Designing a minibinder against Cas2

A phenylalanine at the end of a helix stands out in this site on Cas2, a CRISPR-associated endoribonuclease from the Patescibacteria group. Every structure and outcome described here was computed, so anything said about binding is a prediction and not a measurement.

Target sequence: MKKGDIERKILDHLLISGAVILALQHPANMSRFLRRLPRDLRRYKETQLRRALHRLKKQGRIEYIKESDNNMTIKITKGGRDFLRKMDFDNLTLERTENWDKKWRLVIFDIPEKKKPAREVLREKLKDLGMKKLQHSIWITPFPCEKEINLIKTVFNLSDYWVDVIITENIGAKEYQMRKHFDLI

Starting binder, 63 residues: MTEDEKANLYAEVYLALKKQPGGKVSPELKKIAKSFLKALSDDASDETINFWFSLVLDVAKRN

Computed backbone of the complex, before any changes:
Amino acid sequence: MKKGDIERKILDHLLISGAVILALQHPANMSRFLRRLPRDLRRYKETQLRRALHRLKKQGRIEYIKESDNNMTIKITKGGRDFLRKMDFDNLTLERTENWDKKWRLVIFDIPEKKKPAREVLREKLKDLGMKKLQHSIWITPFPCEKEINLIKTVFNLSDYWVDVIITENIGAKEYQMRKHFDLI
Amino acid sequence: MTEDEKANLYAEVYLALKKQPGGKVSPELKKIAKSFLKALSDDASDETINFWFSLVLDVAKRN
């Protein structure tokens, strides 16, 4: 079992649930919390889960918040959310739909020079996602990509004014070339 | 250091790792990049963040 897998699964769970309440600061209470975890996490030994929680706290990715009535919660921090977003960004793929909706997605951007490194990352990721460059700041795909573009904007702090996804059924004279490029003929 | 500046440093490190020959990041560069990312997430001093940032770039250029 790999340590990174446990920590990521804990963060994923905390992100979905928002917070998890620990009843009282007693060893039996930690065991009760660990038993309520998703199936993915229950396969791990209690000692592994405790050590993963300790590492996540030390790394600043979770925090323990004392509630009233001697209850505590474990919450994902901003640092933990940023960590997950960067991992999701690194693993981004664009899913080819089986039944194309006949719509084109144009990613259009005008990113200021002060954010030049992020602009270049965007271009590299659009290329890795299999999009076709029409111009330096205009890229095209037949597949839905708004969630993927929004993640890139979040990770690199890019304004919505700088990056847009335009959806259109008509791209003019380039239609046949783009259908051929994406195997949609 | 602002969040915007940190995002730019992260972007530059990402590009440097992406451009490694054959797409492979050496164990040395991977360790240094992890230290850089930890410094960012820990909100370390500007001196510490810039130290690791510069080291990532220097080691990345050697390959």

The binder met the target mainly through its first helix. Its A7, Y10 and A11 gathered around the target's F156, Y14 and L15 shared the target's V121, and E3, D4 and K18 formed salt bridges on the flanks. Each candidate was made from the best design so far, called the template, and compared with it. All changes were in the binder.

1. L15F put an aromatic ring in place of the helix 1 leucine that rested on the target's P117, E120 and V121. The candidate scored far below the template. No reliable pose emerged, perhaps because a rigid ring could not follow the surface that leucine fitted.

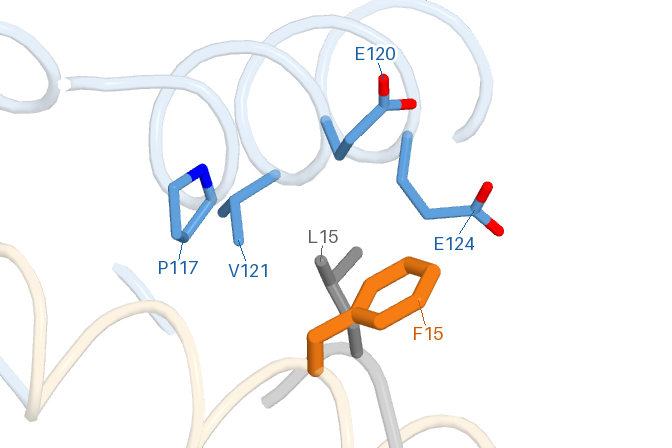
L15F beside the target's P117, E120, V121 and E124, with the old side chain gray, the new one orange and target residues blue. Here and below, any dashes link polar atoms that lie close in one sampled model; the text follows the consensus of the predictions, so the two can differ.

2. E3R reversed the charge that paired with the target's K78, while Y14N removed the ring lying against the target's F89 and V121. Together they were computed to be highly unfavorable. The binder's placement became uncertain, and either charge repulsion or lost hydrophobic contact could have been responsible.

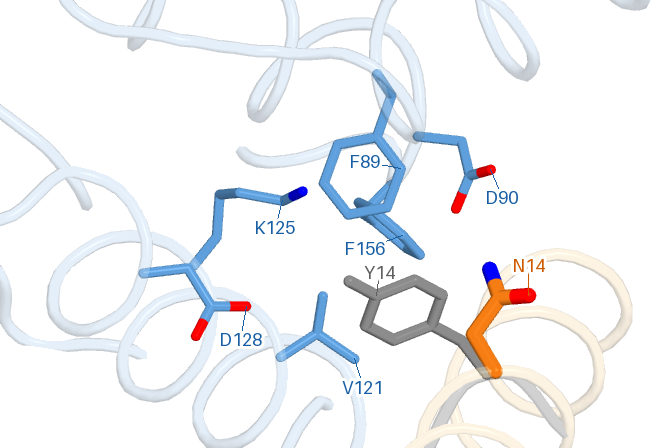
Y14N, laid onto the template's pose, near the target's F89, V121 and F156.

3. Y10Q replaced the tyrosine that spanned the target's K86, V155 and F156, and S41G removed a helix 2 side chain that grazed the target's Q59. This pair fell far below the template, with no dependable complex predicted. Losing the broad ring seemed the likelier cause, although glycine can also weaken a helix.

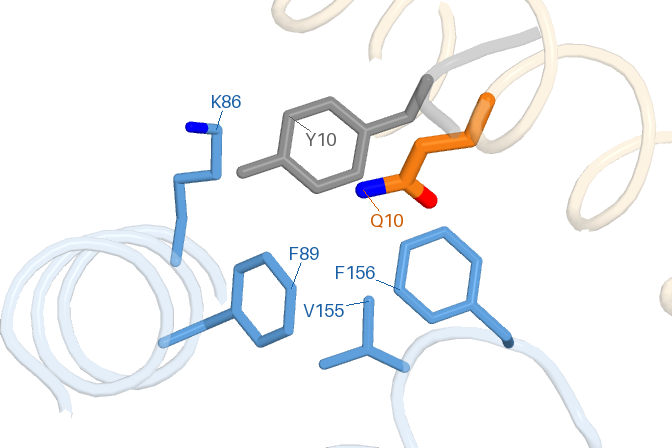
Y10Q with the target's K86, F89, V155 and F156.

4. E3N neutralized the partner of the target's K78, and Y14L offered the target's F89 and V121 a smaller, still hydrophobic side chain. The result was strongly unfavorable, and the pose was again unresolved. Leucine may have lacked tyrosine's reach, but the missing salt bridge could also have mattered.

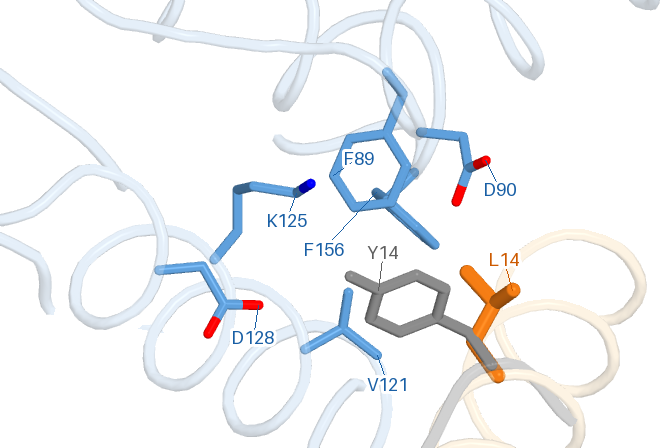
Y14L near the target's F89, V121 and F156.

5. L15H brought a polar ring to the leucine's place over the target's P117, E120 and V121. It scored far below the template and found no convincing pose. Two different rings had now fared poorly here, suggesting that shape mattered as well as hydrophobicity.

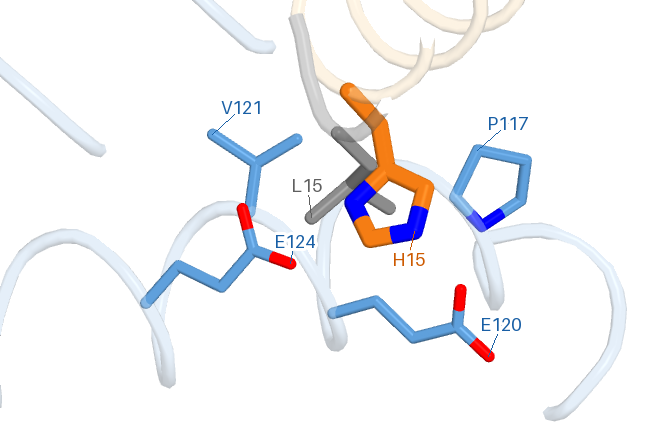
L15H with the target's P117, E120, V121 and E124.

6. D4E lengthened the aspartate that held the target's K115 by a salt bridge and N157 by a hydrogen bond; A7I enlarged the alanine against the target's F156. The combination was computed to be unfavorable. I7 still met F156, but E4 merely leaned on K115, with both polar bonds gone. The longer acid may have fitted poorly, or isoleucine may have nudged the helix away.

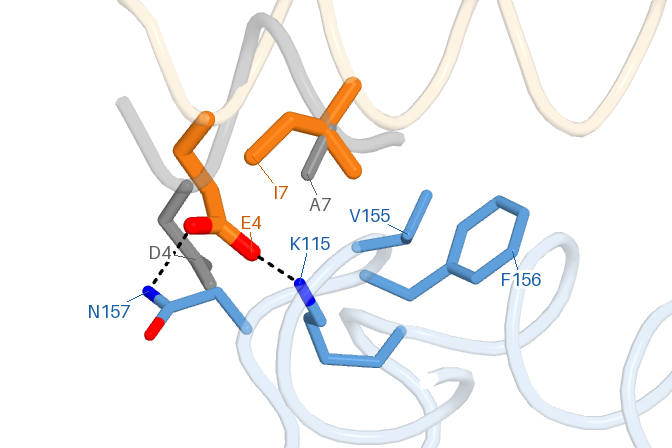
D4E and A7I beside the target's K115, V155, F156 and N157.

7. E3D shortened the acid reaching the target's K78, and Y10H shrank the ring covering the target's K86, V155 and F156. The candidate scored below the template. D3 only brushed N157, and H10 kept just F156. On the binder's second helix, L37 picked up the target's K86 and S41 hydrogen-bonded to K78 and D82, apparently without repaying those losses.

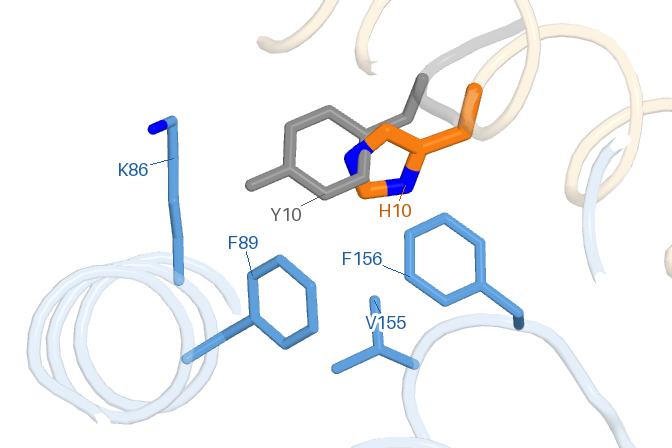
Y10H with the target's K86, F89, V155 and F156.

8. Y14Q and L15I altered neighbors that shared the target's V121, the tyrosine also touching F89 and the leucine P117 and E120. These changes were computed to be very unfavorable. No trustworthy pose remained, plausibly because two adjoining hydrophobic contacts were disturbed at once.

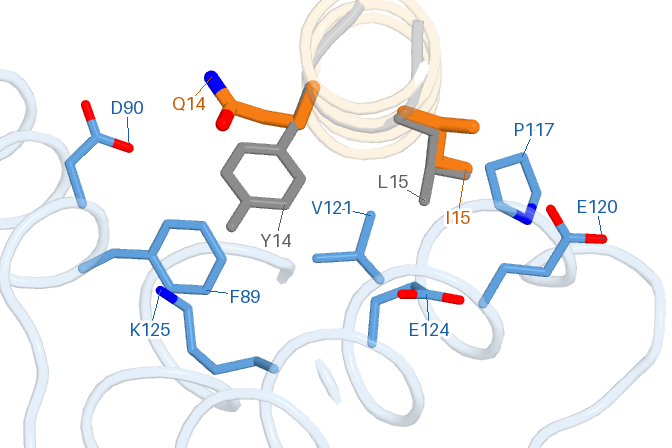
Y14Q and L15I among the target's F89, P117, E120 and V121.

9. N8E put an acid where asparagine hydrogen-bonded to the target's K115 and the backbone of K114. It scored about level with the template and was not kept. E8 formed a salt bridge with K115, touched P117 and hydrogen-bonded to the A118 backbone, seemingly an even trade of polar contacts.

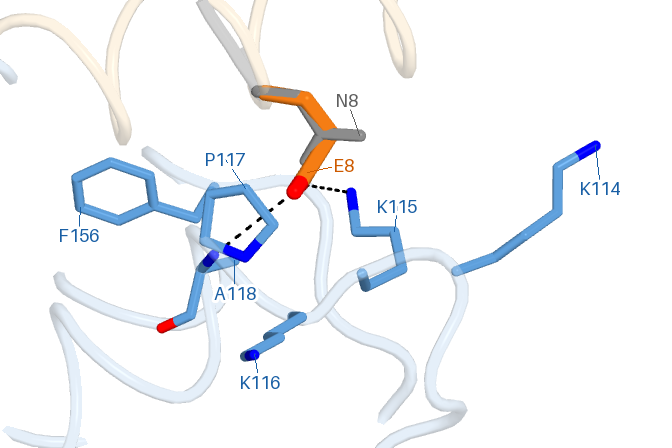
N8E beside the target's K114, K115, P117 and A118.

10. L15I, this time alone, moved the branch point of the side chain contacting the target's P117, E120 and V121. The change was unfavorable. I15 retained E120 and V121 but lost P117, so even an isomer appeared to fit less well. The milder drop implied that Y14Q had added to the damage in candidate 8.

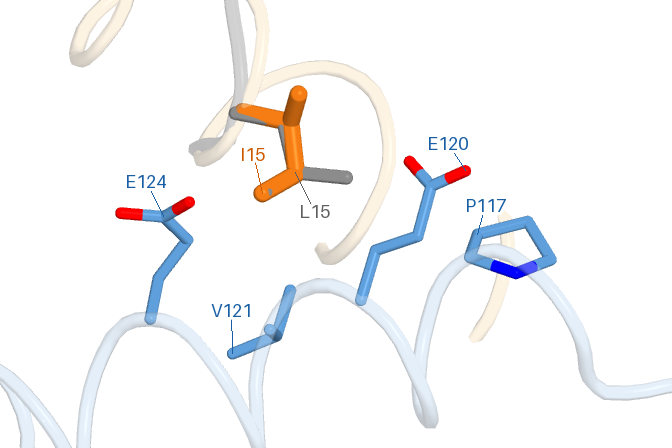
L15I with the target's P117, E120, V121 and E124.

11. A7R placed a long cation where a methyl group met the target's F156. The candidate came in below the template. R7 touched both F156 and N157, yet, as with the earlier isoleucine, extra bulk brought no benefit. This spot probably suited a small residue that let the helix sit close.

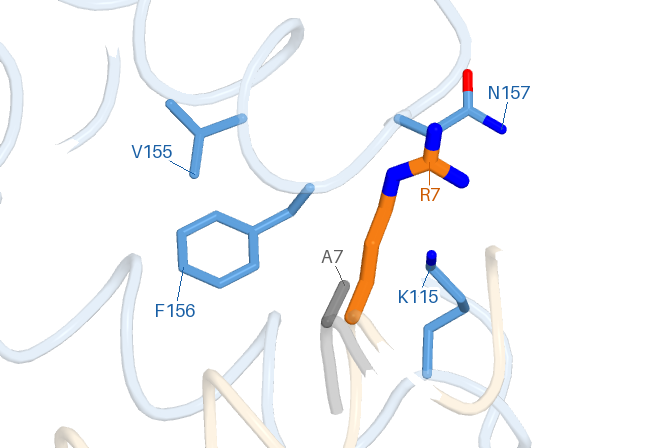
A7R near the target's K115, F156 and N157.

12. S41F swapped the serine in faint contact with the target's Q59 for a large aromatic. It was computed to be strongly unfavorable. F41 lay against the target's K86, a contact that did not itself explain the drop; the ring may have crowded the approach of helix 2.

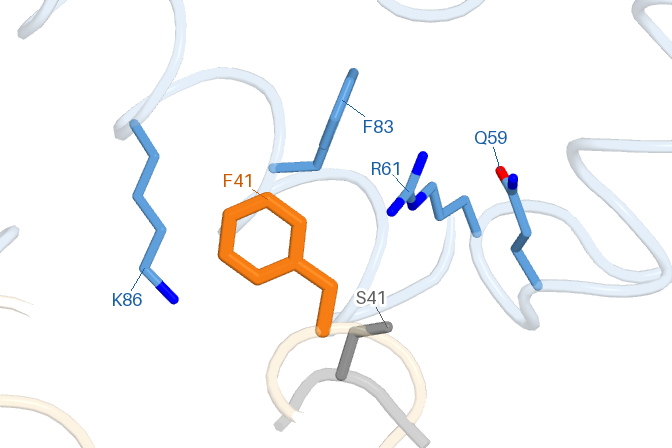
S41F with the target's Q59, R61, F83 and K86.

13. L37M changed a helix 2 leucine that had no consistent contact with the target. The candidate scored above the template and replaced it. M37 just reached the target's K86. Methionine's flexibility may have helped, though so light a touch hardly accounted for the gain.

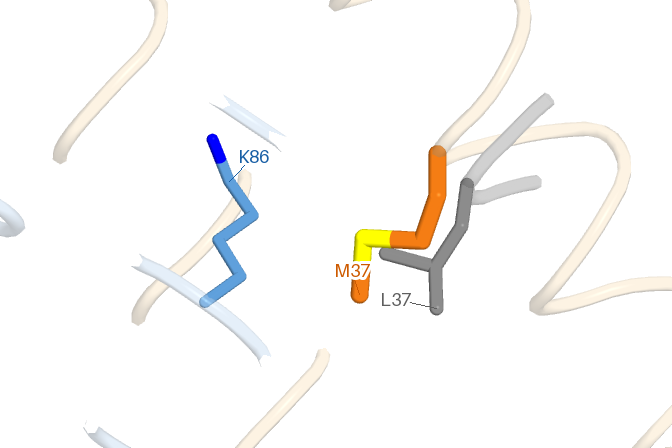
L37M beside the target's K86.

14. E12R reversed the charge of a residue resting on the target's P117, and M37R replaced the methionine skimming the target's K86. The pair scored below the template, so M37 stayed. R12 still met P117, while R37 barely reached the target's D90. The binder's N8 lost its backbone bond to K114, and its E3 lay near the like-charged D82. Either arginine may have been unwelcome among the target's lysines.

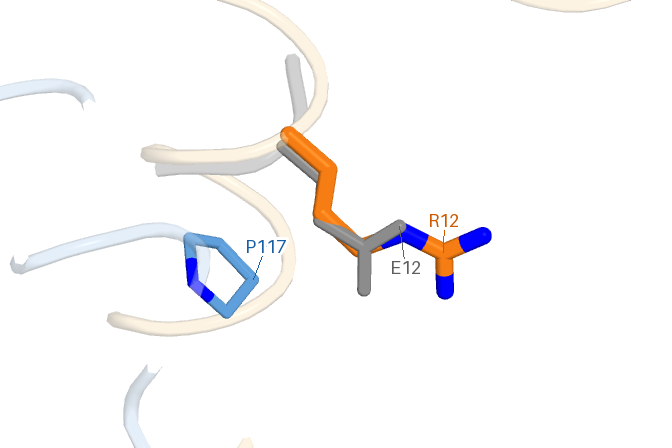
E12R against the target's P117.

15. E12Q removed the charge beside the target's P117, and K19R changed a helix 1 lysine with no steady partner. Computed to be favorable, this candidate became the template. Q12 preserved the P117 contact and R19 formed salt bridges with the target's E120 and E124, although the binder's N8 again lost its bond to K114. Arginine's broad charged group offered a likely explanation, but the two changes were never tested separately.

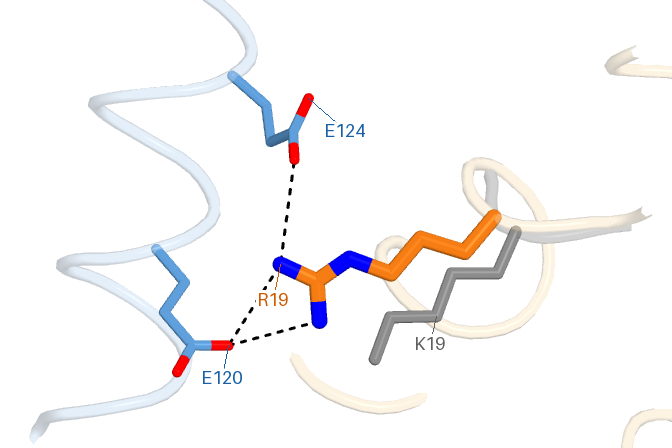
K19R with the target's E120 and E124.

16. N8Q lengthened the asparagine, which now lay against the target's P117. The change proved unfavorable. Q8 shifted to the target's K115, and the binder's D4 lost its packing against that lysine. Glutamine may have intruded there without the compensating salt bridge that glutamate had made.

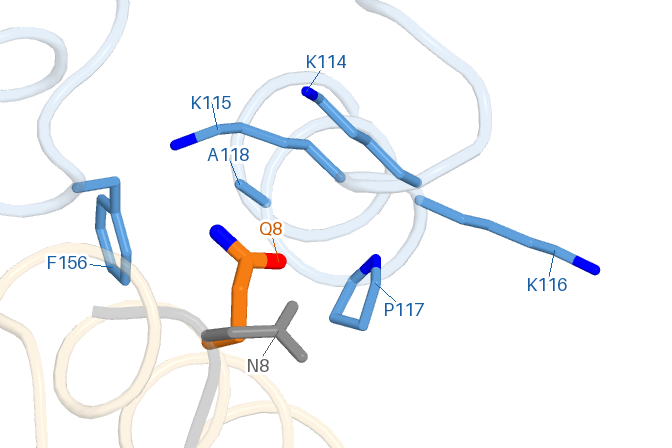
N8Q near the target's K114, K115 and P117.

17. D42K reversed the charge of a helix 2 residue that only grazed the target's Q59. It scored above the template and was carried forward. K42 and the binder's K38 both settled against Q59, while M37 gained the target's F83 and K18 gained E124. With no new salt bridge, the benefit probably came from the longer side chain and a better-seated second helix.

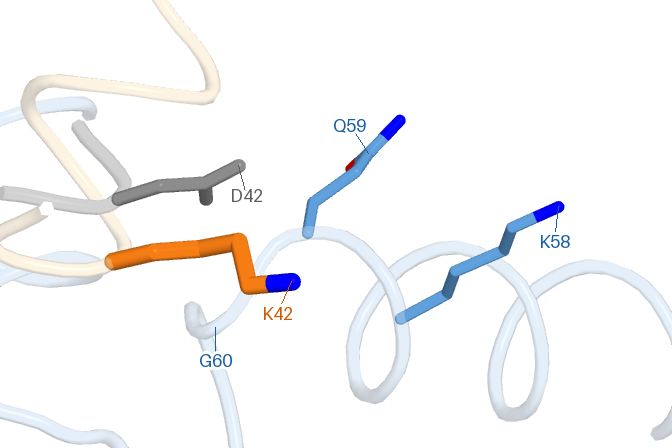
D42K beside the target's K58, Q59 and G60.

18. K18R replaced the lysine that lay along the target's E124 and paired with D128. The computed outcome was essentially unchanged, and lysine stayed. R18 formed salt bridges with both acids, but the extra one may have added little where R19 already engaged E124.

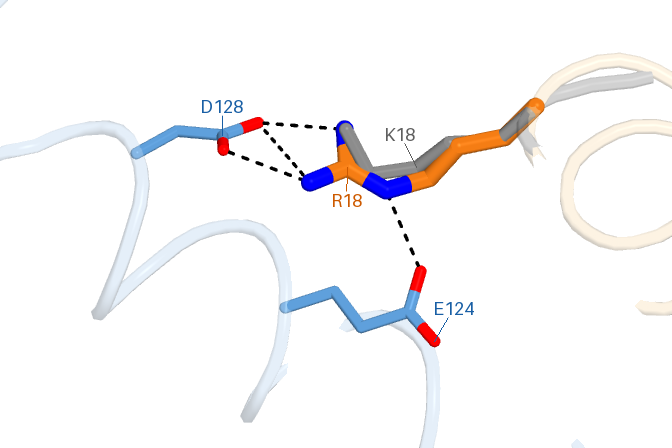
K18R with the target's E124 and D128.

Candidate 17 was the best overall. Carrying E12Q, K19R, L37M and D42K, it scored far above the starting binder and had a confidently predicted interface.

Final binder: MTEDEKANLYAQVYLALKRQPGGKVSPELKKIAKSFMKALSKDASDETINFWFSLVLDVAKRN

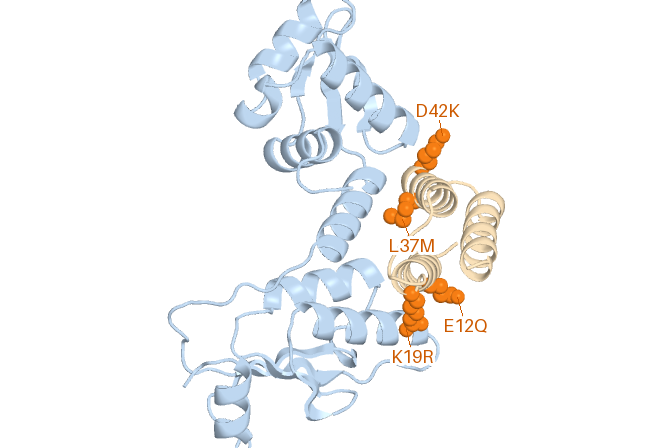
The final complex, with the target pale blue, the binder pale orange and side chains that differ from the start as orange spheres.

The predictions favored a closely fitted hydrophobic face on the binder's first helix: small residues at 7 and 11 against the target's F156, tyrosines at 10 and 14, and leucine at 15 over the target's P117 and V121. The evidence was most direct for L15, since the tyrosines were changed only in pairs with other residues and A11 was never varied. Around this face they favored complementary charge, with the binder's E3 and D4 meeting the target's K78 and K115, and cations at 18 and 19 meeting E120, E124 and D128. On helix 2, they favored methionine at 37 against the target's F83 and K86, a small serine at 41 near R61 and G79, and lysine at 42 along Q59. They argued against rings or isoleucine at 15, bulk at 7 or 41, glutamine at 8 and, less certainly, smaller replacements for either tyrosine.